# Reviewing a minibinder for a Microbulbifer LysR-type domain

A phenylalanine stands out from a helix near the start of the target, and in the starting model all three helices of the binder closed around it. The target was an HTH LysR-type domain-containing protein from Microbulbifer sp. A4B17, and the binder was a 77-residue minibinder. All structures and rankings here came from computation, with no assay behind them.

Target sequence: MIPSDFQLGPLSAFVSPMRKLPFANLLVTFDAAARHLSFKEAAEELFITPSAVGHQVRALEKEHQTKLFVRLNRYLELTTIGKQYHRKIAGALQSLRRVTSELLDRS

Starting binder: MSEDERFEERARELIERAKEIFREAGPSEKEIRTAMQIAQAWTDLVLLAGSEEERERFLELMEEGVELARREAERQQ

Structure prediction before any mutation:
Amino acid sequence: MIPSDFQLGPLSAFVSPMRKLPFANLLVTFDAAARHLSFKEAAEELFITPSAVGHQVRALEKEHQTKLFVRLNRYLELTTIGKQYHRKIAGALQSLRRVTSELLDRS
Amino acid sequence: MSEDERFEERARELIERAKEIFREAGPSEKEIRTAMQIAQAWTDLVLLAGSEEERERFLELMEEGVELARREAERQQ
């Protein structure tokens, strides 16, 4: 999600340390699961297994000691905290995709 | 001041510091805005998604980034 050092040139000095933060895959996976409200559909989007999606969501939940999803009978829904995470993550991730696309168009 | 507000204020300070550094170096205003948007997007993600430890680590990484930016700007002048 963070553009490569080649795409950023001198600006990579500022942004490259952020790649050391371990959240990227967990946040991307959570966003897909939140948009689909289905681990199976999120897995299809991300080209991984539904088991891997579930594992990554549980890892994120364990790290923060909070539930992001709840099952209501046969449906998956976001908790209140999960909805807040999704609102912030979706916008920020969409901004990163847009900004990265603009850089690729100019490289 | 809450923990969230302290995190946001510090991240904002570091972003502004980097912006000032790059305005006096080589990158264009558009390139600078792009990098600051990236940093702001990660700040938002860490604020909501990150534990206290992850927030602290992120700020350390931003401080490292500002120092690296300063050294890069000096090399180009």

That phenylalanine is target F14. Binder helix 1 lay against it and the nearby P10 and L11. Helix 2 ran along the target's hydrophobic face from L103 to Y85, while helix 3 followed the stretch from P10 to F23. Each trial made one or two replacements in the running best, initially the starting design, and was compared with it.

## The acidic edge and the surfaces beside helix 2

Trial 1 made E54->Q in binder helix 3, and the ranking held level. The glutamate had touched target F23 and sat close to the like charge of target E63. Glutamine removed that charge and kept the F23 contact, and elsewhere binder E31 formed a salt bridge with target R106. Neither brought an advantage, so the starting design stayed.

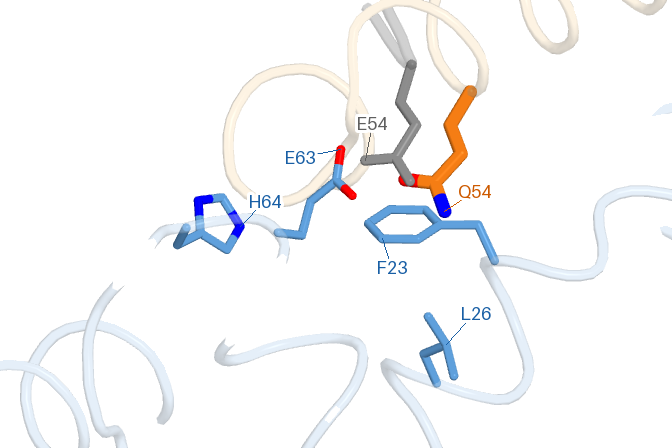
E54->Q is shown near target F23, E63 and H64, with the old side chain in gray, the new one in orange and target residues in blue. Dashes in these pictures mark polar contacts in a single prediction; only those that persist from model to model count as bonds in the text.

With A35->F in helix 2, trial 2 ranked about the same. Alanine had met target L11, and the ring reached F14 as well. However, binder P27 lost L11 and binder M36 lost F14, so the added bulk may simply have traded one contact for another. It was not kept.

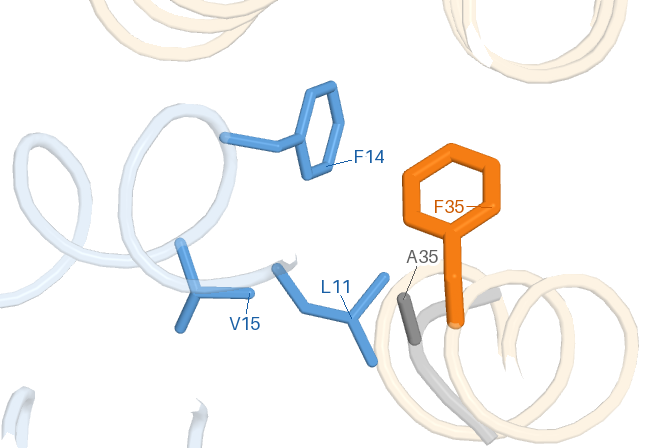
A35->F is shown beside target L11, F14 and V15.

I38->K, in trial 3, left the ranking essentially unchanged. This helix 2 isoleucine had rested on target L96 and V99, and lysine retained only L96. Its long carbon chain may have partly stood in for a hydrophobic residue, but there was no gain to carry forward.

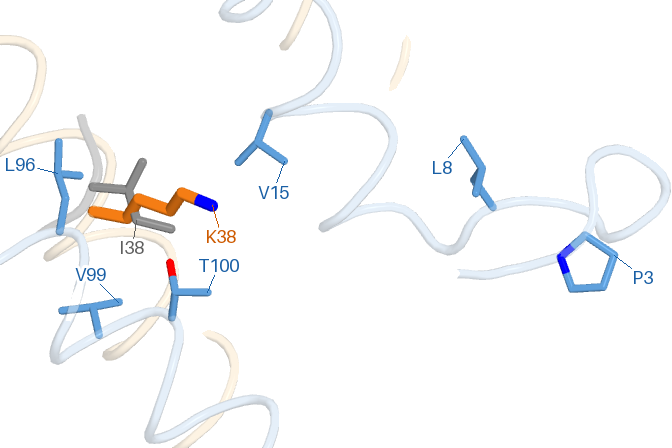
I38->K is shown with target V15, L96, V99 and T100.

Trial 4 tried A49->S at the end of helix 2 and came out even. Alanine had touched target Y85 and made a backbone hydrogen bond to target H64. Serine did neither and only grazed target F23, which suggests that little depended on those alanine contacts.

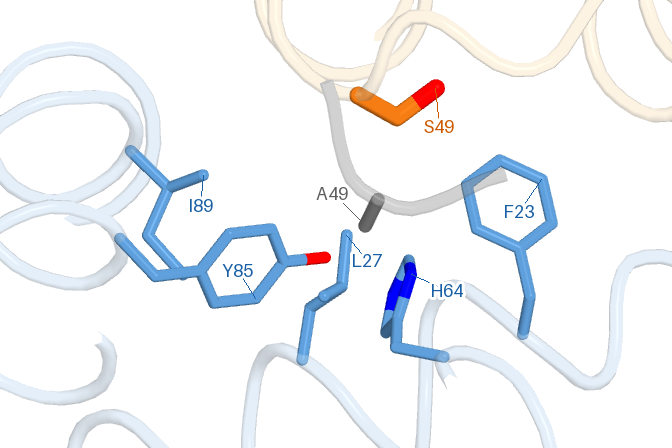
A49->S is shown among target F23, L27, H64, Y85 and I89.

A longer side chain at the same position, A49->Q, also ranked no better or worse in trial 5. Glutamine reached target L27, Y85 and I89 but lacked the bond to H64. There was evidently room here, though a polar amide may have gained little from such nonpolar neighbors. Alanine remained.

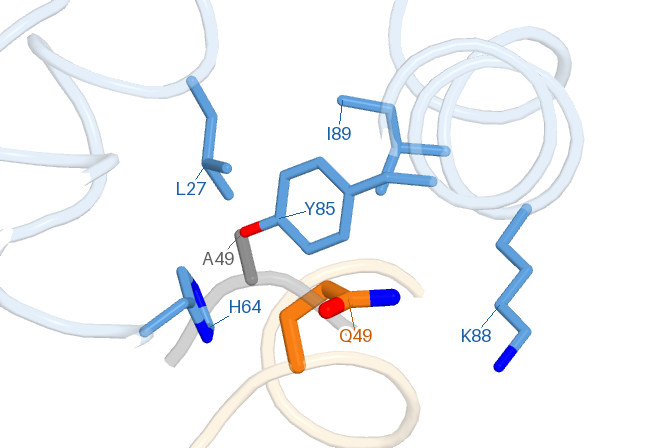
A49->Q is shown among target L27, H64, Y85 and I89.

## Around target L11 and F14

Trial 6 enlarged a helix 1 ring with F22->W, and the design ranked much as before. Phenylalanine had covered target P10, L11 and F14, whereas tryptophan held L11 and F14 and gave up P10. The larger ring found no new partner and was not adopted.

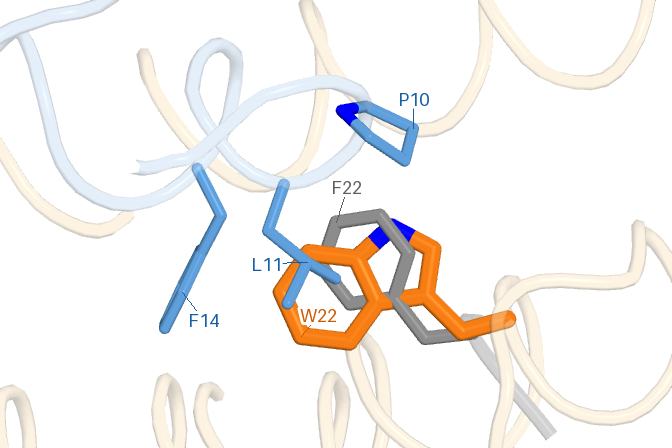
F22->W is shown against target P10, L11 and F14.

The ranking did not move appreciably for A39->F in trial 7. Both side chains at this helix 2 position touched target F14 alone, so the extra aromatic surface apparently had little to add. The starting design was still the running best.

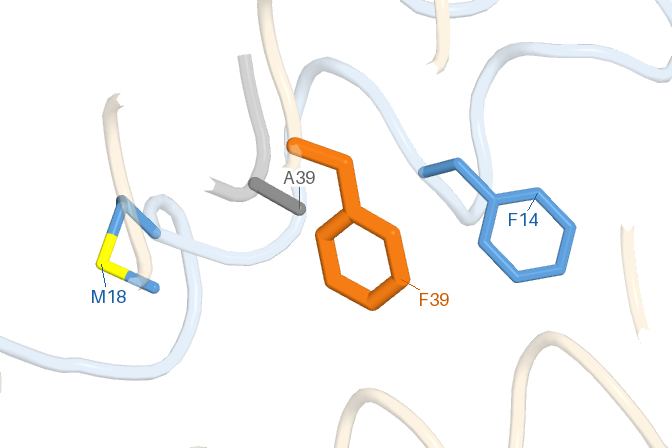
A39->F is shown next to target F14 and M18.

Trial 8 shortened an acid near the start of helix 2, E31->D, and ranked better. Glutamate had only brushed target L11, while aspartate lay against target L103 and formed a salt bridge with R106. Glutamate had made that bridge in trials 1 and 5 without a gain, so the benefit may lie in how the shorter side chain positioned its charge. This design became the running best.

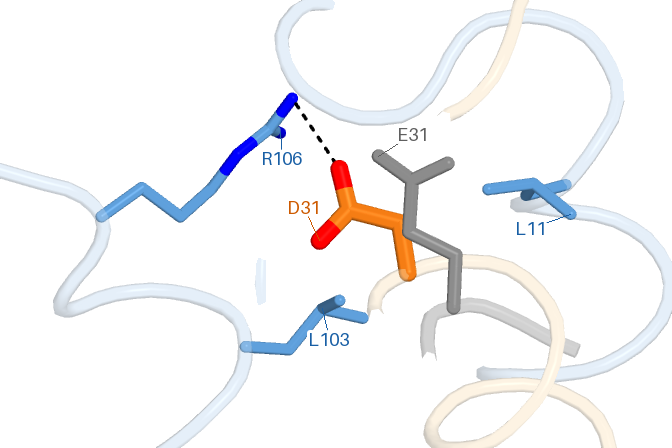
E31->D is shown with target L11, L103 and R106.

M36->K in trial 9 tied, roughly, with the new running best. The helix 2 methionine had touched target F14, and lysine made no lasting contact with the target. Binder contacts around target L11 were reshuffled too. Position 36 seemed peripheral, and methionine stayed.

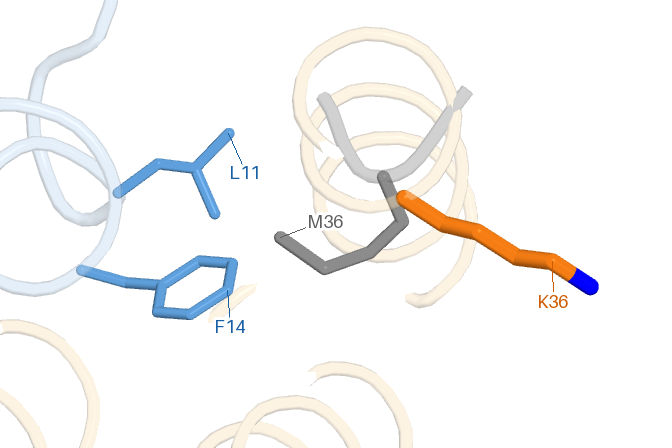
M36->K is shown near target L11 and F14.

## The hydrophobic pocket at target I89 and L93

In trial 10, L45->N in helix 2 ranked far worse. Leucine had nestled among target L27, I89, A92 and L93, and with asparagine the binder could no longer be placed on the target with confidence. Burying an amide among side chains that offer it no hydrogen bonds is costly, and the likely reading is that L45 anchored the interface. Leucine was retained.

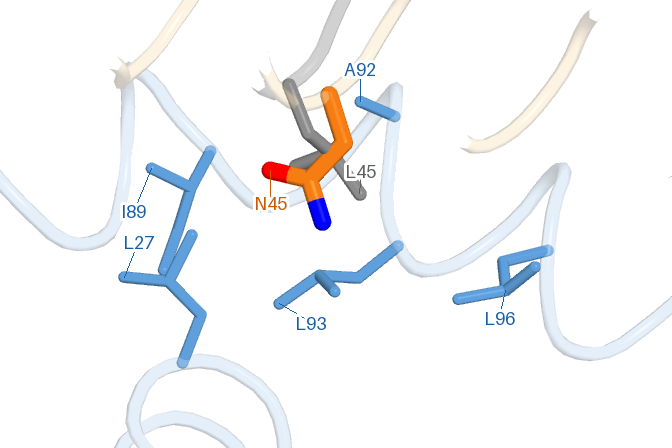
L45->N is shown amid target L27, I89, A92, L93 and L96.

## The rims near target P10, E63 and R106

Trial 11 placed E72->V late in helix 3, and it ranked worse. Both residues touched target P10, and some binder contacts with target P17 and M18 were even gained, so the contacts do not explain the drop. Valine's poor fit in helices is one possible cause. Glutamate stayed.

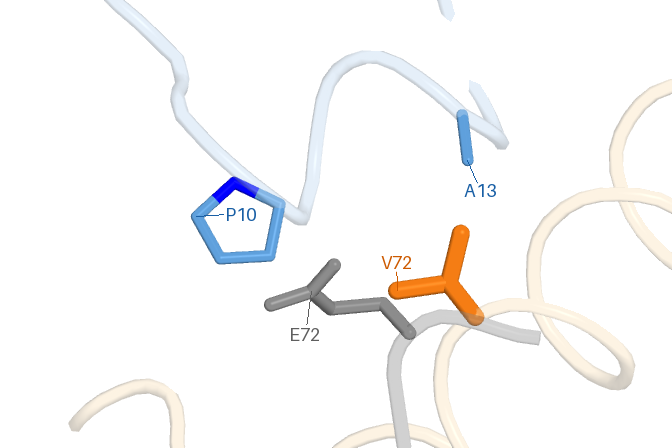
E72->V is shown beside target P10 and A13.

P27->Q, in the loop between binder helices 1 and 2, ranked better in trial 12. Glutamine touched target L11 just as proline had. Elsewhere, binder D31 gained L11, binder W42 shifted from target P17 to L21, and binder S51 formed a hydrogen bond with target E63. A less constrained loop may have let the binder settle differently, although the local contacts give no clear reason. Q27 joined D31 in the running best.

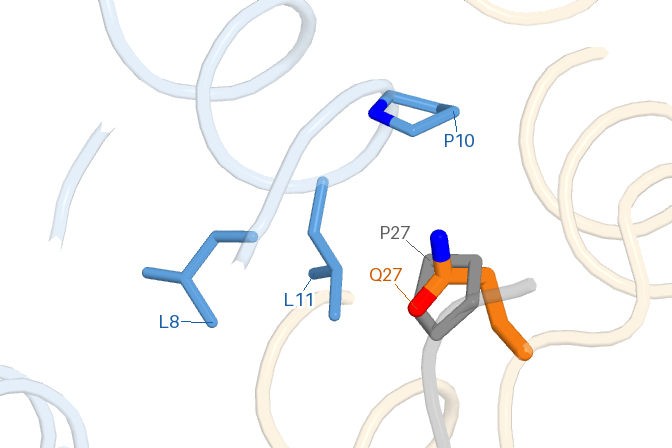
P27->Q is shown with target L8, P10 and L11.

Trial 13 made E54->L and ranked worse. Leucine removed the like-charge pairing with target E63 and touched target L21 as well as F23, but binder F58 and M62 both lost target M18. Since glutamine had been tolerated here, the trouble was probably leucine's shape or nonpolar character more than the missing charge. It was dropped.

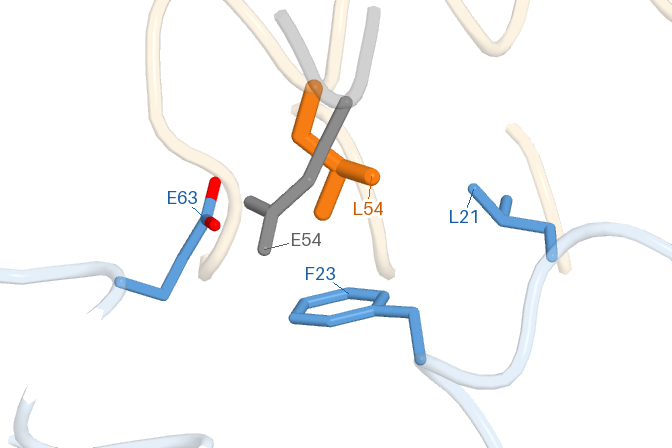
E54->L is shown near target L21, F23 and E63.

A worse ranking followed D31->S in trial 14. Aspartate had touched target L11 and paired with R106, whereas the small, neutral serine made no salt bridge and scarcely reached L11. Together with trial 8, this suggested that the spot suited a short, negatively charged side chain. D31 stayed.

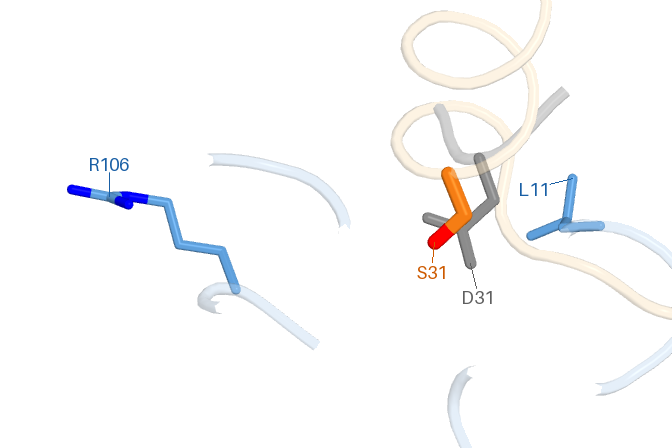
D31->S is shown with target L11 and R106.

## Helices 2 and 3 along the target face

Trial 15 combined A49->M in helix 2 with L61->R in helix 3, and the pair ranked better. Alanine had by then been touching target F23 and Y85. Methionine kept both, added L27 and I89, and restored the backbone hydrogen bond to H64. Its flexible, nonpolar chain plausibly suited this pocket better than serine or glutamine had.

At binder position 61, leucine had met target P17, K20 and L21. Arginine gave up K20, kept the other two and donated a hydrogen bond to the backbone of P17. Neither replacement was tried alone, so the credit cannot be divided. Both were carried forward.

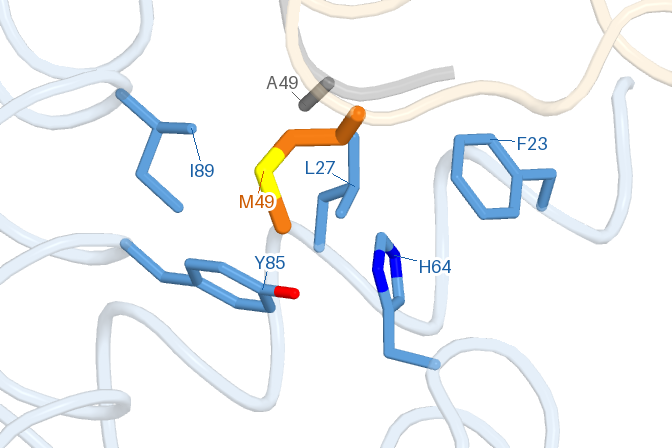
A49->M is shown among target F23, L27, H64, Y85 and I89.

M62->V and A69->T, made together in helix 3 in trial 16, ranked far worse. Methionine had touched target M18, and valine touched both M18 and F14. Alanine had lain against target P10 and F14, while threonine kept P10 and hydrogen bonded to the backbone of both. These apparent gains do not account for the fall. Two beta-branched residues may have strained the helix, but neither could be blamed individually, and both were discarded.

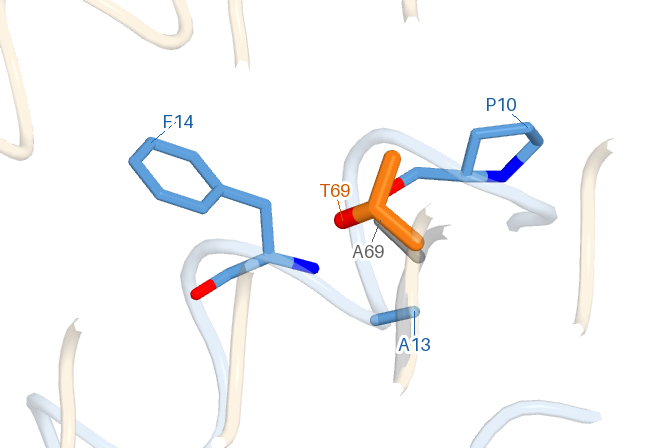
A69->T is shown beside target P10, A13 and F14.

Trial 17 brought A41->L to the middle of helix 2 and ranked better. Alanine had reached only target L96, while leucine spread across A92, S95 and L96. Nearby, binder I38 gained target T100 and L103, although binder Q37 lost V99. Leucine probably filled spare space along this largely nonpolar target helix, and it entered the running best.

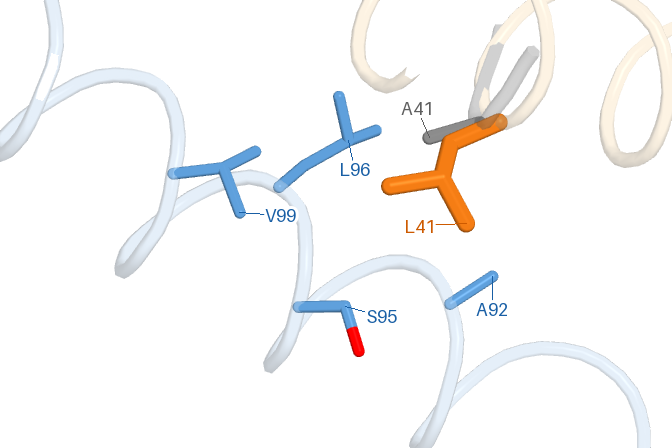
A41->L is shown against target A92, S95, L96 and V99.

Trial 18 applied E54->L to this updated binder, and it ranked far worse. Leucine kept target F23 and again removed the like-charge pairing with E63. Farther away, binder L45 lost target L93, I38 lost L103 and Q76 lost P10. As in trial 13, the losses lay elsewhere on the binder, hinting that leucine here disturbed the overall fit. Glutamate was kept.

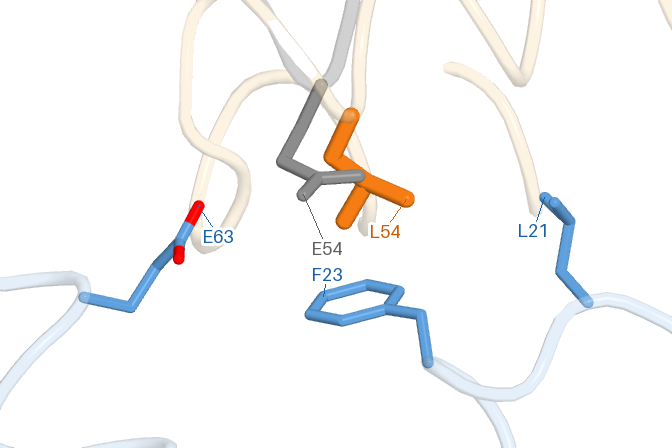
E54->L is shown in the updated binder near target L21, F23 and E63.

## The assembled interface

The best design overall was that of trial 17, carrying P27->Q, E31->D, A41->L, A49->M and L61->R. It ranked far better than the start, and its interface was predicted with confidence. In that model, binder Q27 also hydrogen bonded to the backbone of target Q7.

Final binder: MSEDERFEERARELIERAKEIFREAGQSEKDIRTAMQIAQLWTDLVLLMGSEEERERFLERMEEGVELARREAERQQ

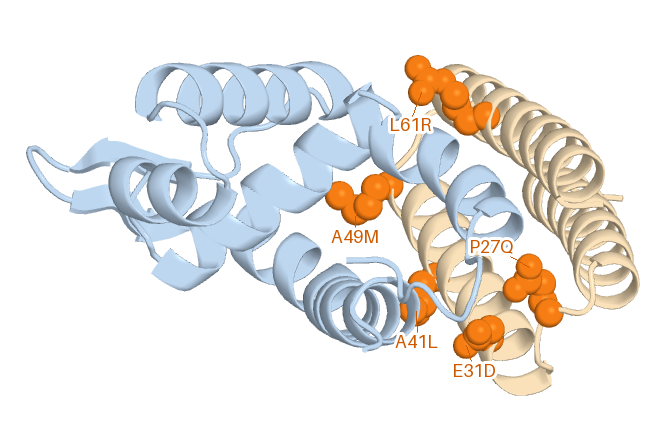
The whole final complex is shown with the target in pale blue, the binder in pale orange and the side chains that differ from the start as orange spheres.

## What this target wants

The predictions favored a hydrophobic stripe along binder helix 2. Its clearest requirement was a nonpolar residue, here leucine, at position 45 against target I89, A92 and L93. Leucine at 41 extended the stripe over target L96, beside binder I38 and W42, though 38 tolerated lysine and 42 was never varied. Methionine at 49 and arginine at 61 were favored as a pair, one filling the pocket at target L27 and Y85 and the other bonding to the backbone of target P17.

At the rims, the predictions favored aspartate at binder 31 facing target R106, glutamine in the loop at 27, and a polar residue at 54, even an acid close to target E63. Target F14 was well surrounded, but larger rings at binder 22, 35 or 39 added nothing. The replacements predicted to be worth avoiding were asparagine at 45, serine at 31, leucine at 54, valine at 72, and valine at 62 combined with threonine at 69.